# Side-chain changes in a nanobody against a RelE/ParE family toxin

The target is a type II toxin-antitoxin system RelE/ParE family toxin from Opitutae.

Target sequence: MQIRHLKEAVADARREYLFWQKQRAGLEKEFAEEFEAAIRAISLSPDGYVRVSKKRELRRFYEKRFHTQIIYEHLPEENLLQIVRVYNARMNPFRFVPEE

Starting nanobody, numbered sequentially along the chain: DVQLVESGGGLVQPGGSLRLSCAASGFTFSDYAMGWFRQAPGKEREFIGAIRRSGSFTYYAVSEKGRFTISRDNSKNTLYLQMNSLRPEDTAVYYCAATEYYSGSLQHELGADYWGQGTLVTVSS

Co-folded model of the target and the binder:
């Protein structure tokens, strides 16, 4: 399965990384490892997580340690997993829902 | 200062193999995800693949179709690209890149923090 990270998701993840770095040195590295583990978990069960949009095949994975929401789209006909957005659930637990 | 230096480029015959190296200095290599890109003359730079900081997972561009293998040796601060079954269309300048975020970010040039200078690979027809 091909895994594609959209530009917005990459920018989101960078912002979360920098946030955790400011909280305590070393947390950013732990965040990055949990984030990559979450991507791997999604790839093993791409249809196993809750849908969050009526108009698209958008789903959400919740990473409990850092409270990270990963919004993704599984496109099985293209054998593609697309990482769309990354949010911190504690501050605003799903503020940006893509309409398209 | 951070430096990434590619080596191992050169002239190779179609069907041949070549191994590129990227030597890293100026940062803790094991804390960085690494990737390879290439740029053929007159074309945009394209993603080849990326590898996690631990080496446990690798992304590849669909176009590579299993001909290329990315590996790293954290004890030697070196990233590798093994290229097999080379074709004239593989002729390009090959670049390594690094990021402290995560390996998937290297699918976009904006996700890279550091770049090497490139090494030329020429596959003669």
């Amino acid at each position: 399965m091909q895994i594609r990270h959209l530009k917005e998701a990459v920018a989101d993840a960078r912002r979360e990384y920098l946030f955790w770095q400011k909280q305590r040195a070393g947390l950013e590295k732990e965040f990055a490892e949990e984030f990559e583990a979450a991507i791997r978990a999604i790839s093993l069960s791409p249809d196993g997580y809750v849908r969050v949009s009526k108009k698209r095949e958008l789903r959400r994975f919740y990473e409990k340690r850092f409270h990270t929401q990963i919004i993704y789209e599984h496109l099985p006909e293209e054998n593609l997993l697309q990482i769309v957005r990354v949010y911190n659930a504690r501050m605003n637990p799903f503020r940006f829902v893509p309409e398209e | 200062d951070v430096q990434l230096v590619e080596s191992g480029g050169g002239l190779v015959q179609p069907g041949g193999s070549l191994r590129l190296s990227c030597a890293a200095s100026g940062f803790t290599f094991s804390d960085y995800a690494m990737g390879w890109f290439r740029q053929a003359p007159g074309k945009e730079r394209e993603f080849i693949g990326a590898i996690r900081r631990s080496g446990s997972f690798t992304y590849y561009a669909v176009s590579e179709k299993g001909r290329f293998t990315i590996s790293r040796d954290n004890s030697k601060n070196t990233l590798y690209l093994q290229m097999n079954s080379l074709r004239p269309e593989d002729t390009a300048v090959y670049y390594c890149a690094a990021t402290e975020y995560y390996s998937g970010s290297l699918q976009h040039e904006l996700g890279a923090d550091y770049w090497g200078q490139g090494t030329l690979v020429t596959v003669s027809s």

All structures and binding effects here are computed rather than measured, and they may be mistaken.

## Tyrosine 101 to arginine

With tyrosine 101 changed to arginine, interaction with the target is predicted to be disfavoured. Tyr101, in the binder's CDR3 loop, lies against target Arg14 and Tyr17 and hydrogen-bonds to Arg14. The variant cannot be placed reliably on the target, perhaps because it brings a second positive charge beside Arg14. The starting design remains the current lead.

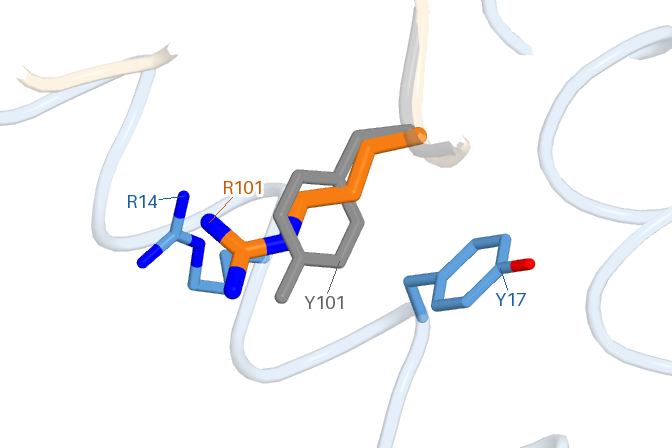
Tyrosine 101 (gray) to arginine (orange), overlaid on the earlier pose, with target Arg14 and Tyr17 in blue. Dashes in these pictures mark polar contacts in a single prediction; the text goes by what most predictions agree on, which may be fewer bonds.

## Arginine 52 to asparagine

For arginine 52 to asparagine, the computed verdict is strongly beneficial. Arg52, in CDR2, forms a salt bridge with target Glu33 and rests on Glu36, but it also sits near the target's positive Arg40. Asn52 only grazes Glu36, while binder Phe57 gains contact with target Ile39. Relief from repulsion and better packing nearby probably outweigh the lost salt bridge. This candidate becomes the current lead.

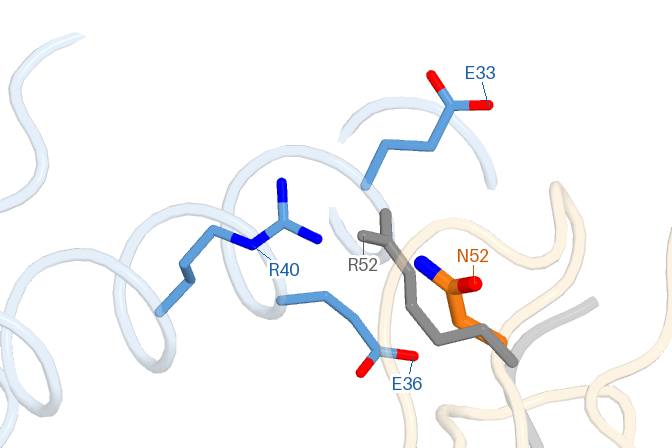
Arginine 52 to asparagine, with target Glu33, Glu36 and Arg40.

## Glutamine 107 to leucine

Glutamine 107 to leucine is a large predicted regression from the current lead. Gln107, in CDR3, hydrogen-bonds to the backbone of target Ile3 and His5, both in a strand. A leucine side chain cannot form such bonds, which may explain why no dependable complex emerges. Glutamine stays.

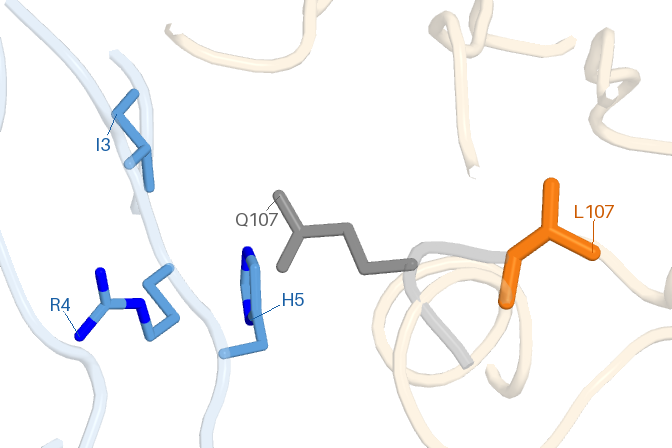
Glutamine 107 to leucine, overlaid on the earlier pose, with target Ile3, Arg4 and His5.

## Tyrosine 102 to isoleucine

Modelled with the target, the tyrosine 102 to isoleucine variant is seemingly a much weaker binder. Tyr102, in CDR3, hydrogen-bonds to target His5 and nestles among His5, Ala13, Phe35 and Glu36, spanning strand and helices. The variant's placement is uncertain, but isoleucine presumably lacks the reach to link these surfaces. The change is dropped.

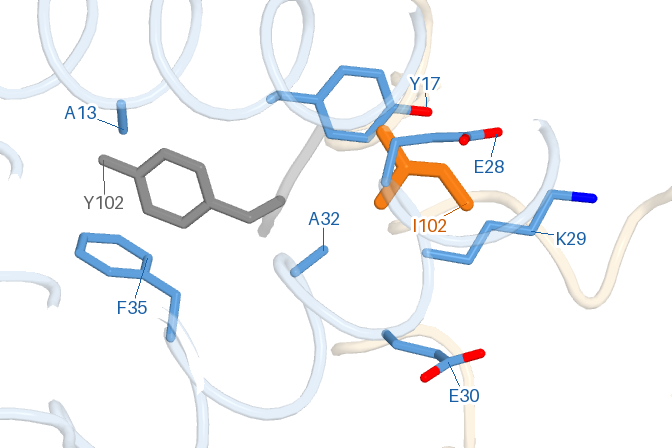
Tyrosine 102 to isoleucine, overlaid on the earlier pose, with target residues including Ala13, Tyr17 and Phe35.

## Glutamate 100 to lysine

The sequence with glutamate 100 changed to lysine is expected to bind far more loosely. Glu100, in CDR3, leans on target Tyr17 and makes a backbone hydrogen bond with it. The variant has no convincing binding geometry. Since Glu100 has no salt bridge with the target to lose, the contacts do not explain so large a penalty. Glutamate is retained.

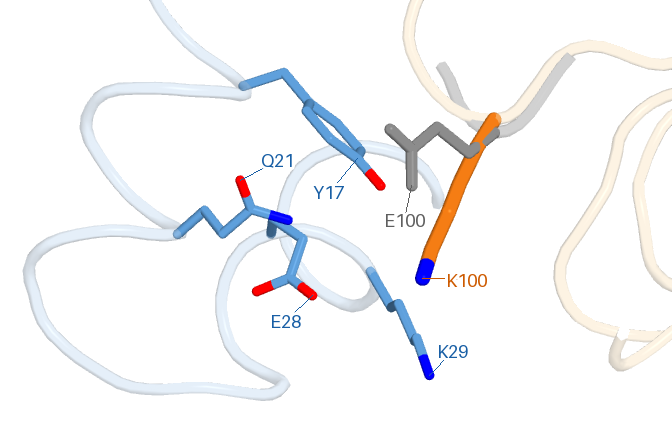
Glutamate 100 to lysine, overlaid on the earlier pose, with target Tyr17, Gln21, Glu28 and Lys29.

## Phenylalanine 57 to arginine

Introduced into the current lead, phenylalanine 57 to arginine is a major setback for predicted binding. The CDR2 ring lies against target Ile39 and Arg40. Arginine would offer a positive charge to one hydrophobic and one positive neighbour, a plausible reason that the variant finds no well-defined fit. Phenylalanine stays.

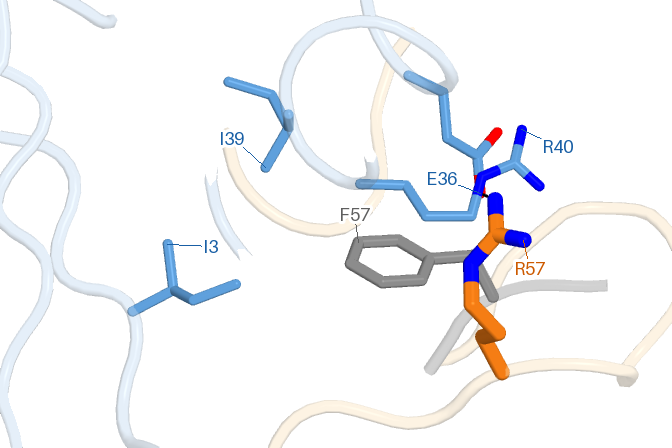
Phenylalanine 57 to arginine, with target Ile3, Glu36, Ile39 and Arg40.

## Tyrosine 101 to serine

With tyrosine 101 changed to serine, interaction is predicted to be strongly disfavoured. In the current lead, the ring covers target Arg14, Tyr17 and Leu18 along a helix. Serine is probably too short to reach this surface, and the modelled complex is unreliable. The change is set aside.

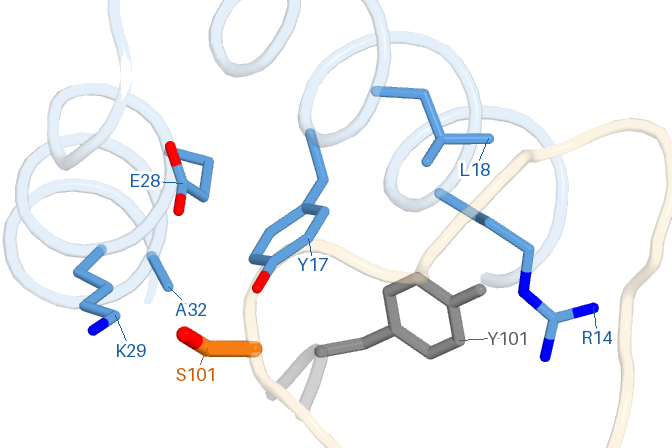
Tyrosine 101 to serine, overlaid on the earlier pose, with target residues including Arg14, Tyr17 and Leu18.

## Tyrosine 102 to arginine

For tyrosine 102 to arginine, the computed verdict is severely detrimental. Arginine is long and can donate hydrogen bonds, yet it yields no trustworthy arrangement. The partly nonpolar site around target Ala13 and Phe35 seems to suit a neutral ring better than a flexible, charged chain. The current lead stands.

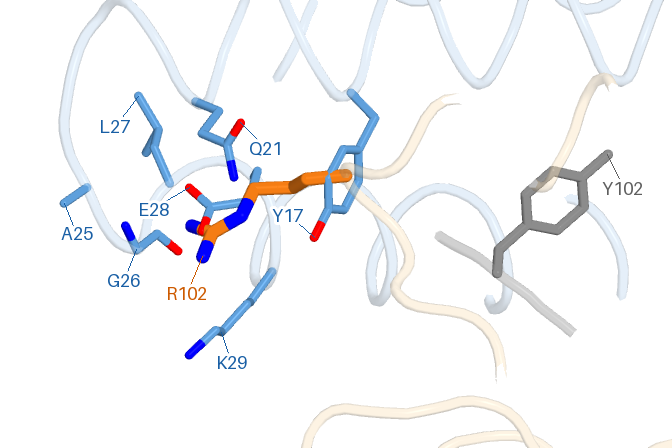
Tyrosine 102 to arginine, overlaid on the earlier pose, with target residues including Tyr17, Gln21 and Glu28.

## Tyrosine 59 to alanine

Tyrosine 59 to alanine is predicted to be about level with the current lead. Tyr59, in CDR2, touches target Ile3 and His5 and hydrogen-bonds to His5, whereas alanine keeps no lasting contact. The tyrosine's interactions apparently bring little net benefit, a reminder that a visible contact need not be a valuable one. Alanine is not adopted.

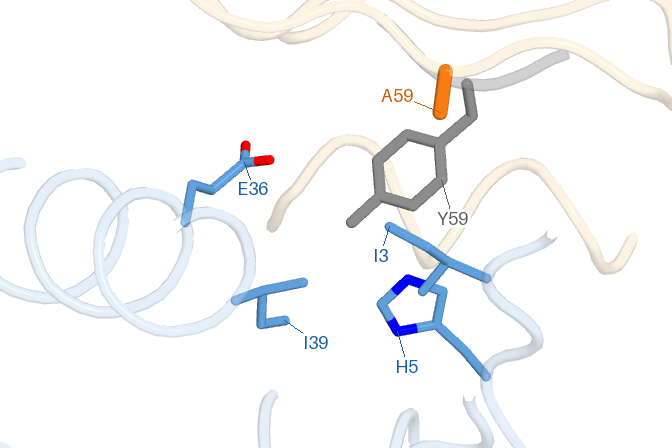
Tyrosine 59 to alanine, with target Ile3, His5, Glu36 and Ile39.

## Arginine 53 to tryptophan

In the modelled complex, the arginine 53 to tryptophan variant appears to be a far weaker binder. Arg53, in CDR2, only brushes target Tyr17 and Ala32, and the variant's position is unresolved. Such light contacts do not account for the result, although the bulky ring or the loss of charge could matter. Arginine is kept.

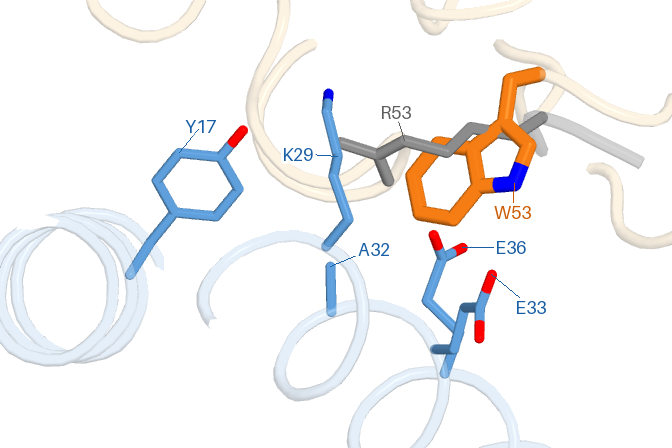
Arginine 53 to tryptophan, with target Tyr17, Lys29, Ala32, Glu33 and Glu36.

## Glutamine 107 to glycine

The sequence with glutamine 107 changed to glycine is expected to hold the target much more loosely. Glycine removes the side chain that reaches toward the backbone of target Ile3 and His5, and no clear binding mode remains. Together with the leucine result, this suggests that the polar amide matters. The change is discarded.

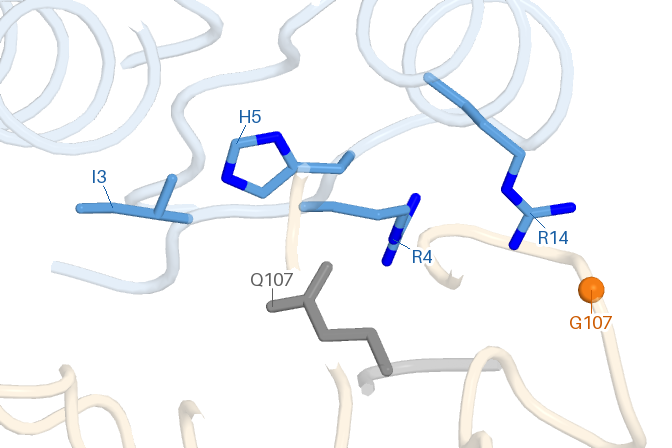
Glutamine 107 to glycine, overlaid on the earlier pose, with target Ile3, Arg4, His5 and Arg14.

## Tyrosine 102 to valine

Placed in this binder, tyrosine 102 to valine is a large setback for computed binding. The variant cannot be positioned with confidence. Like isoleucine, valine is hydrophobic and branched, and it probably cannot stretch from target His5 to Phe35 and Glu36 as tyrosine does. Tyr102 remains.

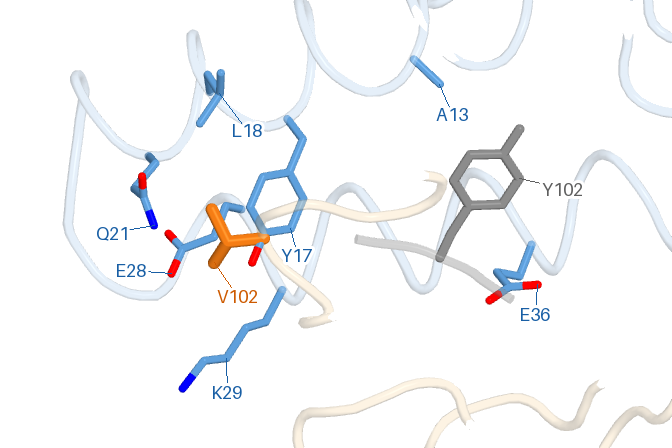
Tyrosine 102 to valine, overlaid on the earlier pose, with target residues including Ala13, Tyr17 and Glu36.

## Leucine 110 to aspartate

With leucine 110 changed to aspartate, interaction with the target is predicted to be favoured. Leu110, in CDR3, makes only glancing contact with target Arg14, and Asp110 makes similarly light contact with Lys7. Both target residues are positive, so the gain more likely reflects complementary charge than packing. Asp110 joins Asn52 in the current lead.

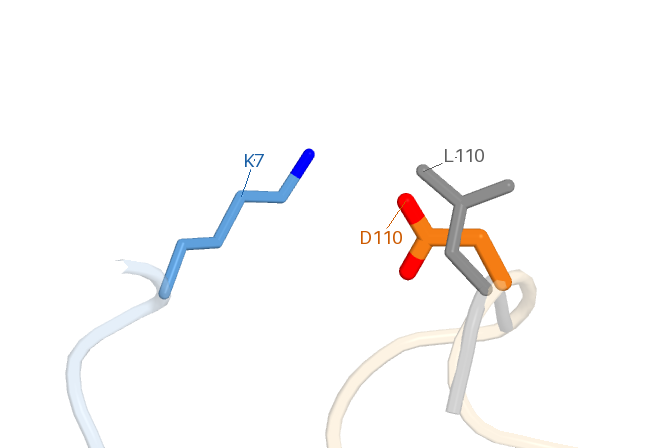
Leucine 110 to aspartate, with target Lys7.

## Tyrosine 59 to phenylalanine

For tyrosine 59 to phenylalanine, the computed verdict is beneficial. In the current lead Tyr59 only skims target Ile3 and His5, whereas the ring without its hydroxyl settles against both. Binder Asn52 gains hydrogen bonds to target Glu33 and Glu36 and closer contact with Glu36. In exchange, binder Glu100 loses its packing against target Tyr17, and binder Gln107 its bond to the Ile3 backbone.

Because alanine made little difference here, the benefit may come from a better seating of CDR2 as a whole. Phe59 is carried forward.

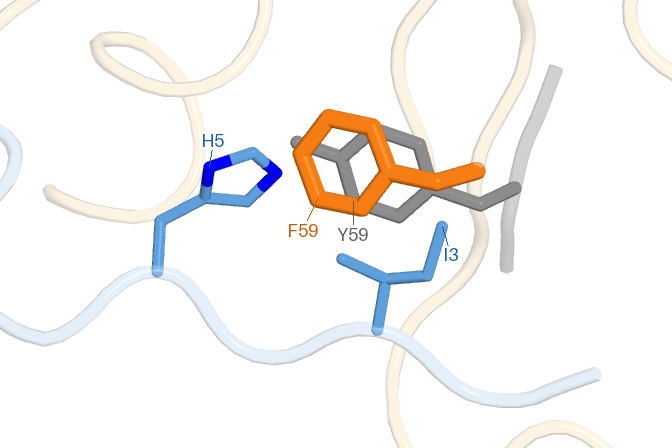
Tyrosine 59 to phenylalanine, with target Ile3 and His5.

## Tyrosine 102 to glycine

Tyrosine 102 to glycine is a steep predicted regression from the current lead. The ring now contacts target Val10 as well as His5, Ala13, Phe35 and Glu36, and the hydrogen bond to His5 persists. Glycine would vacate this site and might loosen the loop, consistent with the lack of a credible complex. Tyrosine is retained.

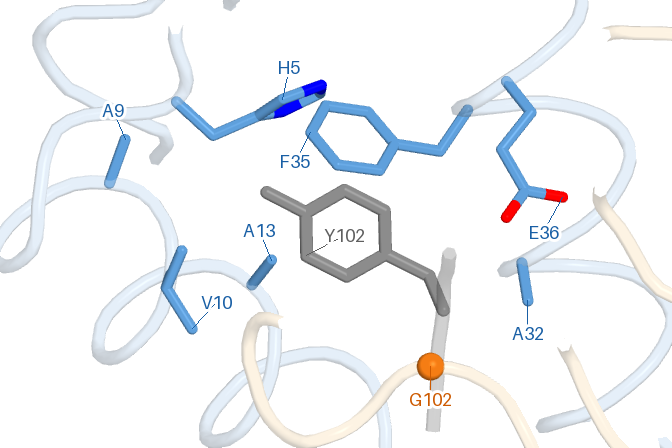
Tyrosine 102 to glycine, overlaid on the earlier pose, with target residues including His5, Val10, Ala13 and Phe35.

## Glutamate 100 to arginine

Modelled with the target, the glutamate 100 to arginine variant is seemingly no different as a binder. Both residues make the backbone hydrogen bond to target Tyr17, which need not depend on the side chain. Lysine fared far worse in an earlier lead, so positive charge alone cannot explain that result, and the intervening changes may matter. Glu100 stays.

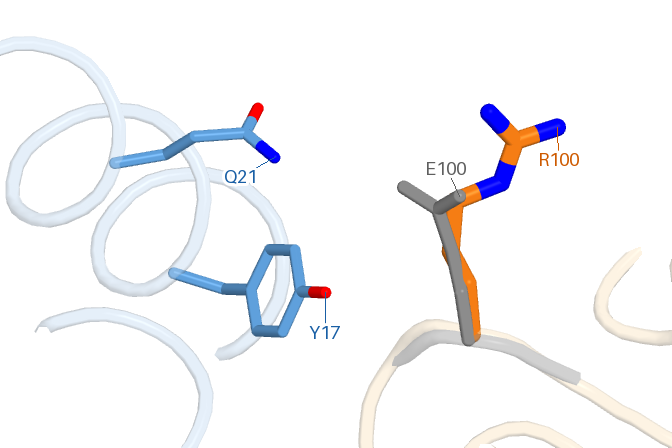
Glutamate 100 to arginine, with target Tyr17 and Gln21.

## Tyrosine 101 to glutamine

The sequence with tyrosine 101 changed to glutamine is expected to bind about as tightly as the current lead. Glutamine still lies against target Arg14 but gives up the hydrogen bond to it and the contacts with Tyr17 and Leu18. Elsewhere, binder Tyr102 gains contact with target Ala32, and binder Asp31 loses its salt bridge to target Lys29.

A neutral side chain long enough to reach Arg14 may suffice, which would fit the arginine and serine results, although those came from earlier leads. The change is not taken up.

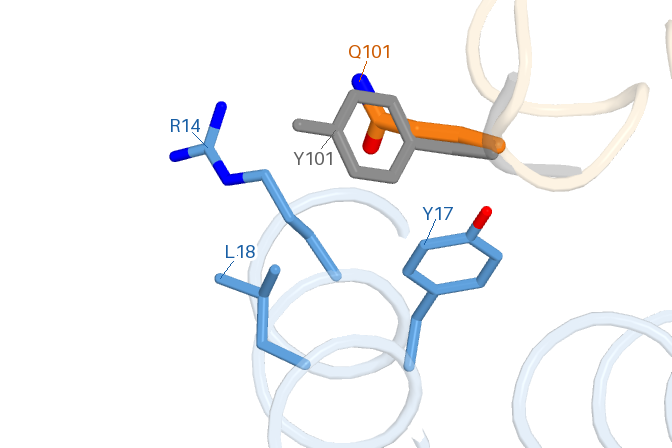
Tyrosine 101 to glutamine, with target Arg14, Tyr17 and Leu18.

## Serine 105 to valine

Introduced into CDR3, serine 105 to valine is a setback for predicted binding. Serine scarcely reaches target Val10, while valine presses against it, but binder Tyr101 loses its hydrogen bond to target Arg14. Glutamine 101 lacked that bond without penalty, so its loss may signal a less comfortable loop fit rather than cause the decline. Serine is kept.

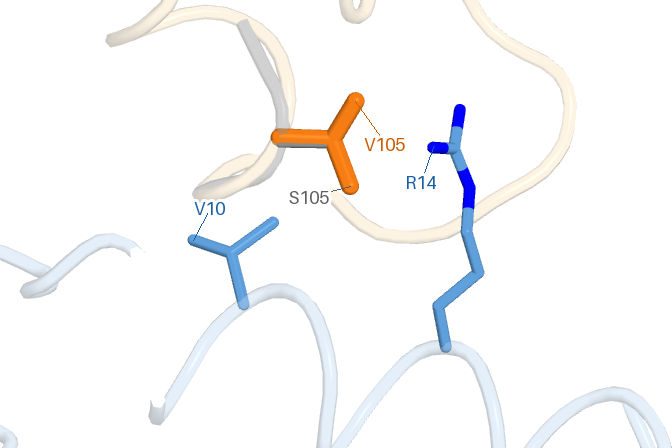
Serine 105 to valine, with target Val10 and Arg14.

## The resulting design and the target's preferences

The best design combines arginine 52 to asparagine, leucine 110 to aspartate and tyrosine 59 to phenylalanine. It is predicted to bind far better than the starting nanobody, with a confidently modelled interface.

Final sequence: DVQLVESGGGLVQPGGSLRLSCAASGFTFSDYAMGWFRQAPGKEREFIGAINRSGSFTFYAVSEKGRFTISRDNSKNTLYLQMNSLRPEDTAVYYCAATEYYSGSLQHEDGADYWGQGTLVTVSS

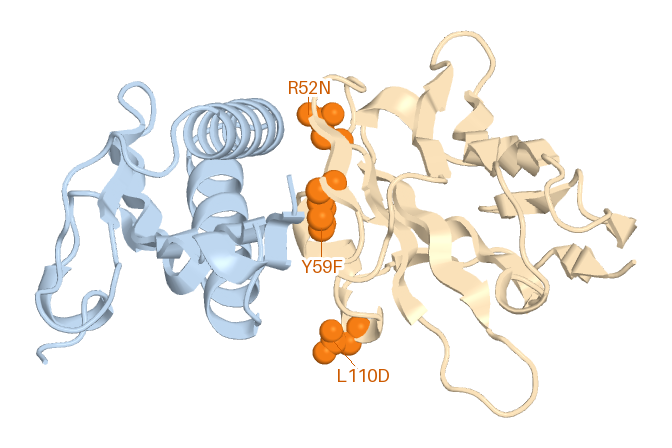
The whole final complex, with the target pale blue, the binder pale orange and the side chains that differ from the start as orange spheres.

The predictions favour an interface built on binder Tyr102, Gln107 and Phe57. Position 102 calls for tyrosine's reach between target His5 and the helices, with aliphatic residues, arginine and glycine all faring much worse. Position 107 suits an amide that can bond to the target's strand backbone, and position 57 an uncharged ring against target Ile39 and Arg40. Binder Arg53, which finally rests on target Lys29 and Glu33, is strongly preferred to tryptophan.

Around this core, the predictions favour a small, neutral hydrogen-bonding residue at 52, phenylalanine at 59, and an acid at 110, which forms a salt bridge with target Lys7 in the final model. Position 101 accepts tyrosine or glutamine, while position 100 accepts glutamate or arginine, though lysine warrants caution. The models argue against arginine beside target Arg14 or Arg40, against shrinking position 101 to serine, and against adding valine's bulk at 105 merely to gain a contact.